A tryptophan in a loop is the most distinctive residue of this site, which also includes two phenylalanines, a proline and several charged side chains. The target is a putative zinc- or iron-chelating protein from a viral metagenome, possibly just one domain of it, and the binder is a 75-residue helical minibinder.

Target: MKRTGKCKKCGNCCRQLKFFFPEGLLKNREFVEFYEARGCEVKKSERMEGHIMVMIPFPCPHLKGDLCGIQNRKPRACRNAPKNPWDHEGLDCGFKWKGEDA

Starting binder: SRRRMKEFIAVLKAELRRENSDVARSLIKLANRVARAEDYDDIMSLLQIVKQYTFYFKDTPVARPLRELIDFLQQ

Co-folded model of the target and the binder:
């Protein structure tokens, strides 16, 4: 897949953390209930085959309004995000992905 | 090298097929994605997820080939 679009300065990626687990855990009610009780979204990933996505609400300490307050010293991972189709999965983001996931 | 990485992945997948579990099938899909990754940064992003599987396969025949792949990818 190829990244298209551009940042629309929404701040959404800075308000969450995303983790991926084997998809069989969707059947483990204790696992799912634990994360959902804490406000997390737990669902099968459309971008990471064979996995579930757990999206944890987490406002970055450096987020100022909808923009990063450390633009000149962002970690490389933040500067290059979204590097992969699953990095911003489930977010309203100005970057989009086209083509088949190879 | 990519050829060496694919050799480690092949050994891992053979053990995973013998496990025949839902977790093993998920790791096979992830390993296939690592094999298709086009650059090192893509591989490093996937490595964090790969490392989580050491928890699931502790004390199984999968543990050694999984550790060997992880160690190779971290070089």
């Amino acid at each position: 897949m190829k990244r298209t679009g551009k940042c629309k300065k929404c701040g959404n990626c800075c308000r969450q953390l995303k983790f991926f687990f084997p998809e069989g855990l969707l059947k483990n009610r204790e696992f799912v209930e634990f994360y959902e009780a804490r406000g997390c979204e737990v669902k099968k990933s459309e971008r990471m085959e064979g996995h579930i996505m757990v999206m944890i609400p987490f406002p970055c300490p450096h987020l100022k309004g909808d923009l990063c307050g450390i633009q000149n010293r962002k970690p490389r991972a933040c500067r290059n995000a979204p590097k992969n189709p699953w990095d911003h999965e489930g977010l309203d983001c100005g970057f989009k992905w086209k083509g088949e996931d190879a | 090298s990519r050829r060496r990485m694919k050799e480690f992945i092949a050994v891992l997948k053979a053990e995973l097929r013998r496990e025949n579990s839902d977790v093993a099938r998920s790791l096979i899909k992830l390993a296939n994605r690592v094999a298709r990754a086009e650059d090192y940064d893509d591989i490093m992003s996937l490595l964090q997820i790969v490392k989580q599987y050491t928890f699931y396969f502790k004390d199984t025949p999968v543990a050694r080939p999984l550790r060997e792949l992880i160690d190779f990818l971290q070089q």

All structures and binding effects described here are computed, and none is measured. Each design modifies the current lead, initially the starting binder, and is compared with it.

## Design 1: K29R

Problem: What does K29R do in the binder's second helix?

Solution: It brings a predicted loss. Lysine lies against target E49 and forms a salt bridge with it. Arginine keeps the charge, yet the complex cannot be modelled with confidence, suggesting that side-chain shape also matters.

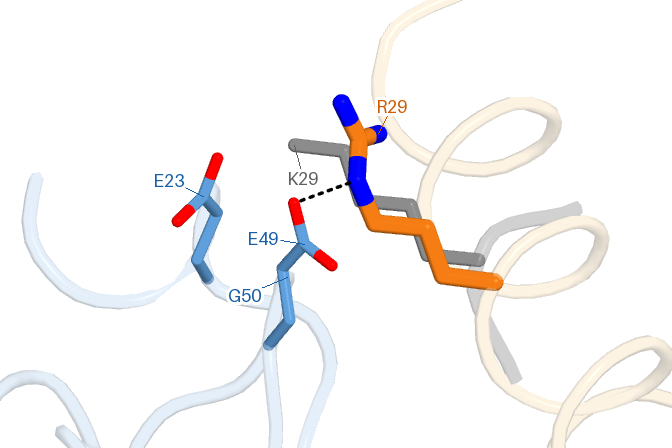
Binder K29R near target E23, E49 and G50, with the old side chain gray, the new one orange and target residues blue. In every panel, a dashed line is a polar contact in that particular model; the text counts only contacts that most of the models share.

## Design 2: R33N/R36M/I49E

Problem: How does R33N/R36M/I49E fare, spanning helices 2 and 3?

Solution: The prediction is a loss. In the lead, R33 touches target R47, M48, W86 and D101, R36 meets target A102, and I49 rests on target F20. No reliable pose emerges for the variant. Putting a charge beside phenylalanine may be costly, but the three replacements cannot be separated.

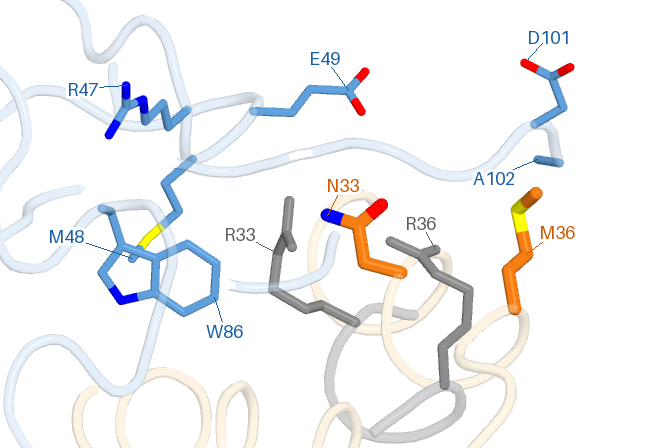
Binder R33N/R36M near target R47, M48, E49, W86, D101 and A102.

## Design 3: K29V

Problem: What if helix 2 takes K29V?

Solution: A loss is predicted, and the binder's placement becomes uncertain. Short, neutral valine cannot reproduce the salt bridge to target E49. Together with the arginine result, this suggests that both lysine's charge and its slender shape count.

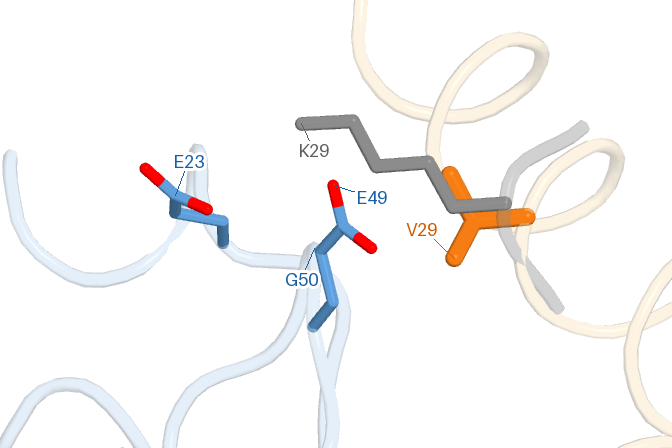
Binder K29V near target E23, E49 and G50.

## Design 4: D22E/R33Y

Problem: What follows from D22E/R33Y, both in helix 2?

Solution: A predicted gain makes this the current lead. Binder E22 keeps the salt bridge to target K27, though it nears the like-charged target E23. Y33 gives up arginine's salt bridge to target D101, retains the packing on M48 and W86, and hydrogen-bonds to the backbone of E49 as well as R47.

Elsewhere, binder D42 adds contacts with target K83 and N84, and binder I49 reaches target M48. Tyrosine's ring and hydroxyl plausibly suit this partly hydrophobic patch, although neither replacement is tested alone.

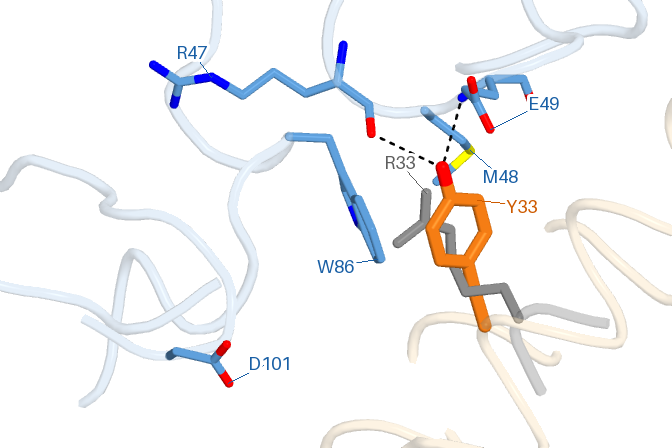
Binder R33Y near target R47, M48, E49, W86 and D101.

## Design 5: A31L/L73I

Problem: Does A31L/L73I, in helices 2 and 4, make a difference?

Solution: The pair gives a predicted gain and is carried forward. Neither position touches the target consistently, before or after, so interface contacts offer no explanation. Better packing within the binder is one possibility.

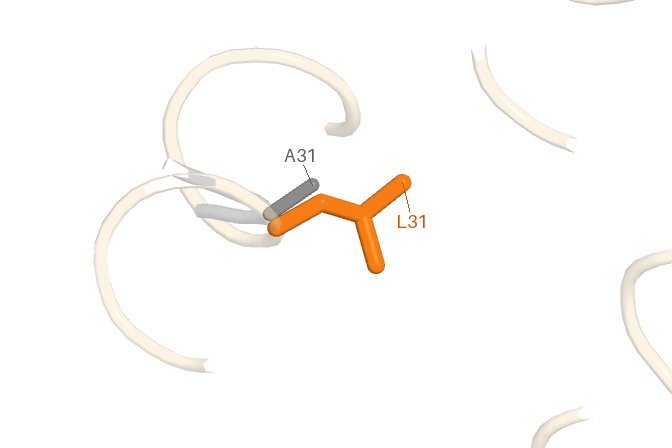
Binder A31L, with no target residue close enough to draw.

## Design 6: S26L/Y33V

Problem: How does helix 2 respond to S26L/Y33V?

Solution: The predicted loss is large, with no dependable pose. S26 hydrogen-bonds to the backbone of target G50, while Y33 bonds to the backbone of target R47 and E49 and leans on M48 and W86. Leucine and valine lack the hydroxyls for such bonds, so either could contribute.

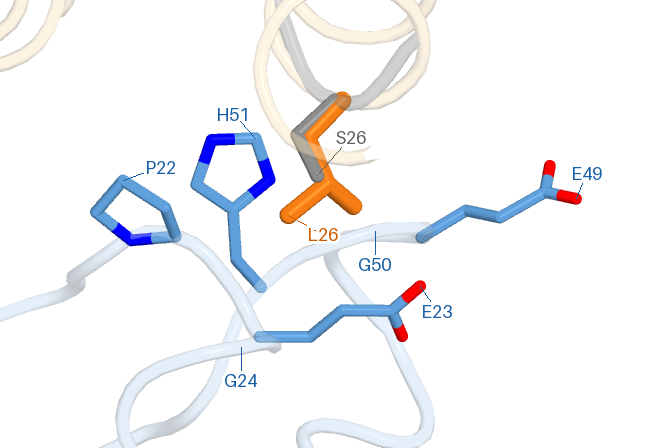
Binder S26L, laid onto the earlier design's pose, near target P22, E23, G24, E49, G50 and H51.

## Design 7: E22Q/Y33W

Problem: What comes of E22Q/Y33W in the same helix?

Solution: A large loss is predicted, and the binding arrangement is unclear. Glutamine lacks the charge that pairs with target K27. Tryptophan remains aromatic, but its bulkier ring may not fit against target M48 and W86 or reproduce tyrosine's hydrogen bonds. Their separate effects are unknown.

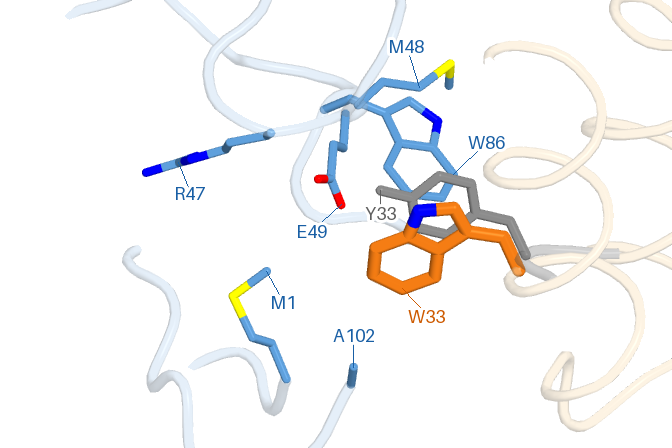
Binder Y33W near target M1, R47, M48, E49, W86 and A102.

## Design 8: D42G

Problem: What is the effect of D42G, early in helix 3?

Solution: Predicted binding is about unchanged, and the current lead stays. Aspartate forms a salt bridge with target K83 and a hydrogen bond with N84, whereas glycine only grazes K83. Binder S45 picks up a hydrogen bond to target N84, which may compensate.

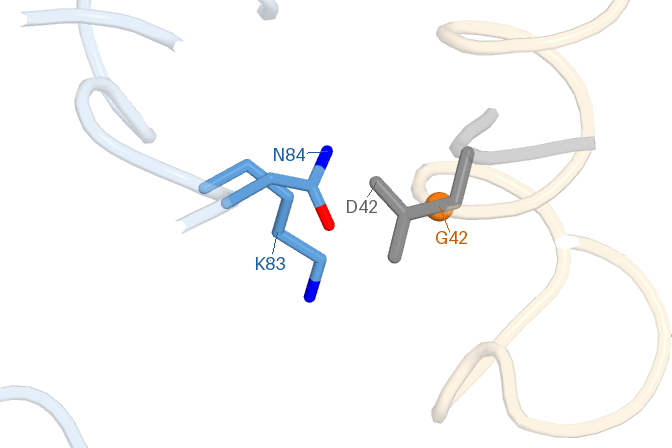
Binder D42G near target K83 and N84.

## Design 9: N20G/D42G/I49L

Problem: How does N20G/D42G/I49L perform, changing a loop and helix 3?

Solution: It delivers a large predicted gain and becomes the current lead. Binder L49 keeps isoleucine's packing on target F20 and M48 and adds H51, perhaps because leucine branches farther from the backbone. Binder position 20 has no lasting target contact either way, though glycine may ease the turn.

G42 again just brushes target K83, while binder S45 bonds to target N84. Since D42G alone is neutral, the gain probably involves one or both of the other replacements.

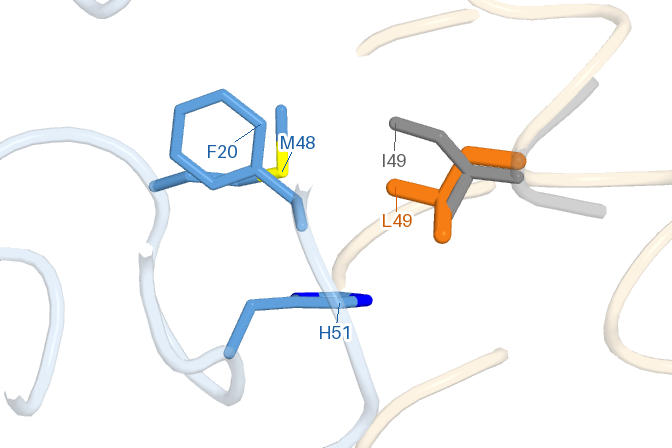
Binder I49L near target F20, M48 and H51.

## Design 10: E19N

Problem: What happens with E19N, at the end of helix 1?

Solution: The result is a large predicted loss. Neither side chain holds a contact with the target, but binder L49 leaves target H51, binder Q52 loses its hydrogen bond to the backbone of target F20, and binder E22 moves away from target E23. This suggests an indirect shift in how the binder sits.

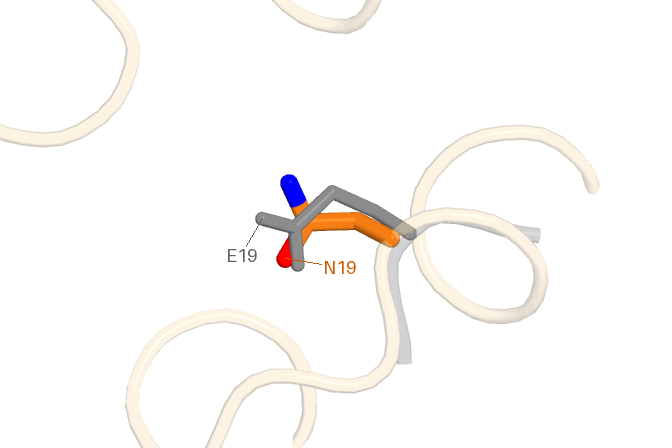
Binder E19N, with no target residue close enough to draw.

## Design 11: Y53F

Problem: How does Y53F in helix 3 compare with the current lead?

Solution: It shows a large predicted loss and has no trustworthy pose. Tyrosine rests on target P22 and hydrogen-bonds to H51. Phenylalanine lacks only the hydroxyl, which points to that bond as an anchor.

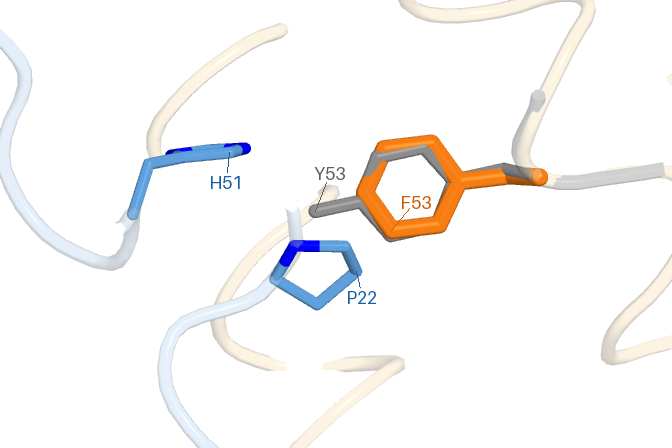
Binder Y53F, laid onto the earlier design's pose, near target P22 and H51.

## Design 12: E22K/E38D

Problem: What does E22K/E38D do to helix 2 and the following loop?

Solution: There is little predicted change, so neither replacement is kept. Binder K22 lies against target E23 and near the like-charged K27, whereas glutamate pairs with K27. With both charges nearby, the target may accommodate either sign. D38 loses glutamate's faint touch on target K83.

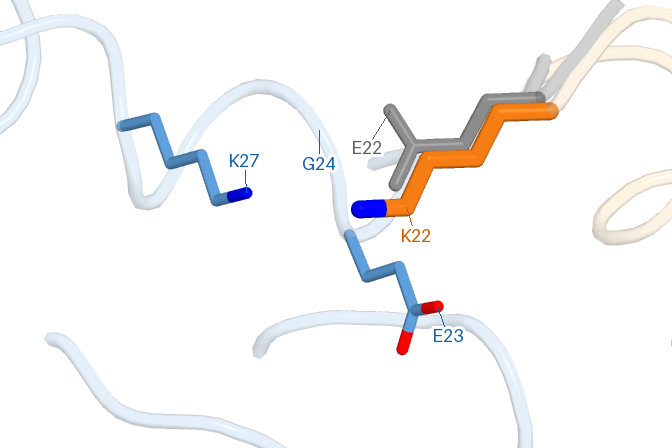
Binder E22K near target E23, G24 and K27.

## Design 13: S45L/Y53F

Problem: Where does S45L/Y53F, within helix 3, leave the binder?

Solution: It incurs a large predicted loss, with no convincing placement. The replacements remove hydroxyls that bond to target N84 and H51, respectively. Y53F alone already gives a large loss, so S45L cannot be judged.

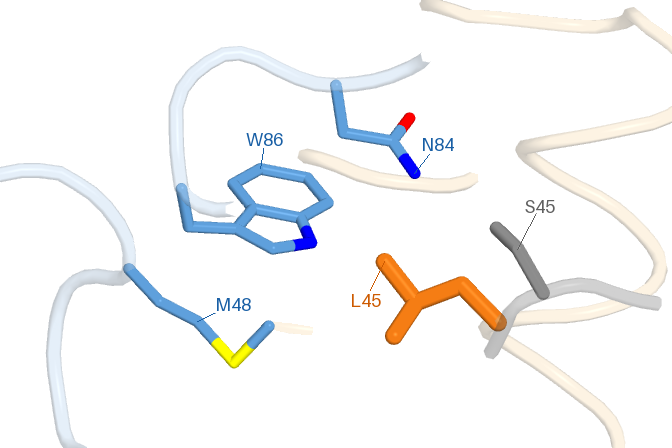
Binder S45L, laid onto the earlier design's pose, near target M48, N84 and W86.

## Design 14: E22S/D39N

Problem: What about E22S/D39N, in helix 2 and the next loop?

Solution: Modelling gives a large loss. The salt bridges to target K27 and K83 vanish, and neither new residue finds a stable partner. Binder L49 and Q52 also lose their contacts with target H51 and the F20 backbone, respectively. The charged pairs may help hold the binder in position, though their shares are unresolved.

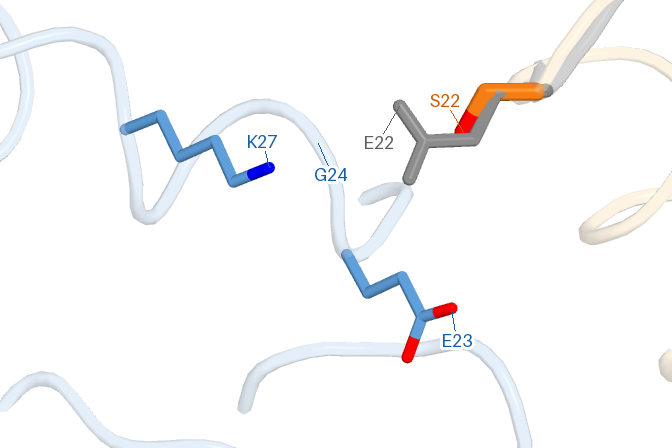
Binder E22S near target E23, G24 and K27.

## Design 15: E22G/S26L/S45E

Problem: How does E22G/S26L/S45E fare across helices 2 and 3?

Solution: A large loss is expected, and the pose is uncertain. The original side chains link to target K27, the G50 backbone and N84, respectively. Leucine may crowd the space beside target P22, where serine packs. Both designs containing S26L show large predicted losses, but neither isolates it.

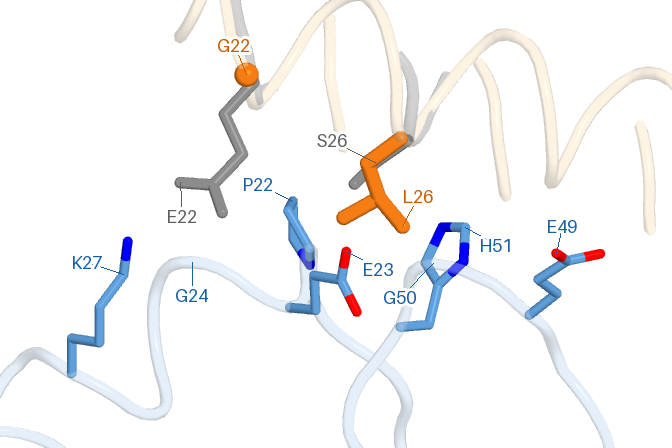
Binder S26L/E22G, laid onto the earlier design's pose, near target P22, E23, G24, K27, E49, G50 and H51.

## Design 16: L16A

Problem: What does L16A do in helix 1?

Solution: It yields a predicted gain and is kept. Neither leucine nor alanine maintains contact with the target, so the contacts leave this unexplained. The smaller side chain might let the binder's helices settle differently.

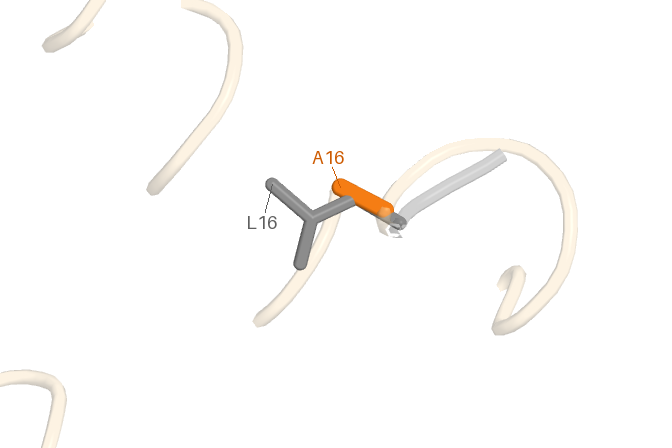
Binder L16A, with no target residue close enough to draw.

## What the predictions favor

Design 16 is the best overall, combining L16A/N20G/D22E/A31L/R33Y/D42G/I49L/L73I for a large predicted gain over the start and a confidently modelled interface.

Final binder: SRRRMKEFIAVLKAEARREGSEVARSLIKLLNYVARAEDYDGIMSLLQLVKQYTFYFKDTPVARPLRELIDFIQQ

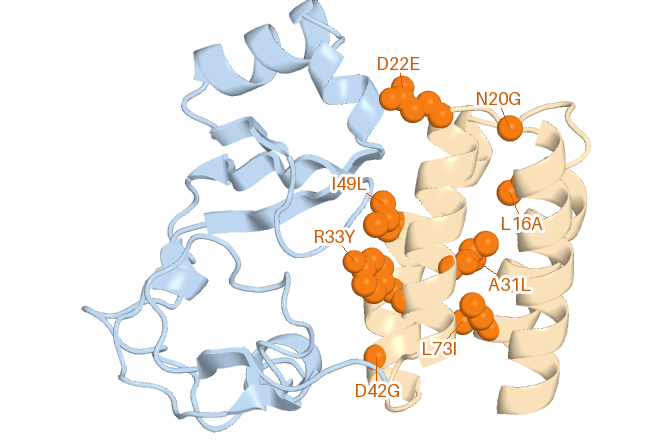
The final complex, with the target pale blue, the binder pale orange and side chains that differ from the start as orange spheres.

The predictions favor hydrophobic and aromatic packing from helices 2 and 3. Binder Y33 and L46 meet target W86, binder L49 covers target F20, M48 and H51, and binder V23, Y53 and Y56 surround target P22. Hydrogen bonds accompany this packing: from binder Y53 to target H51, S45 to N84, and S26, Y33 and Q52 to the target backbone.

Charged pairs complete the interface, with binder K29 facing target E49, D39 facing K83, and D41 facing R76. Binder position 22 appears to accept a long side chain of either charge, while position 42 can do without one.

The clearest replacements to avoid are K29R, K29V, Y53F and, despite its lack of direct contact, E19N. Combined changes also caution against asparagine, valine or tryptophan at binder position 33, leucine at 26, glutamate at 49, and neutralizing 22 and 39 together.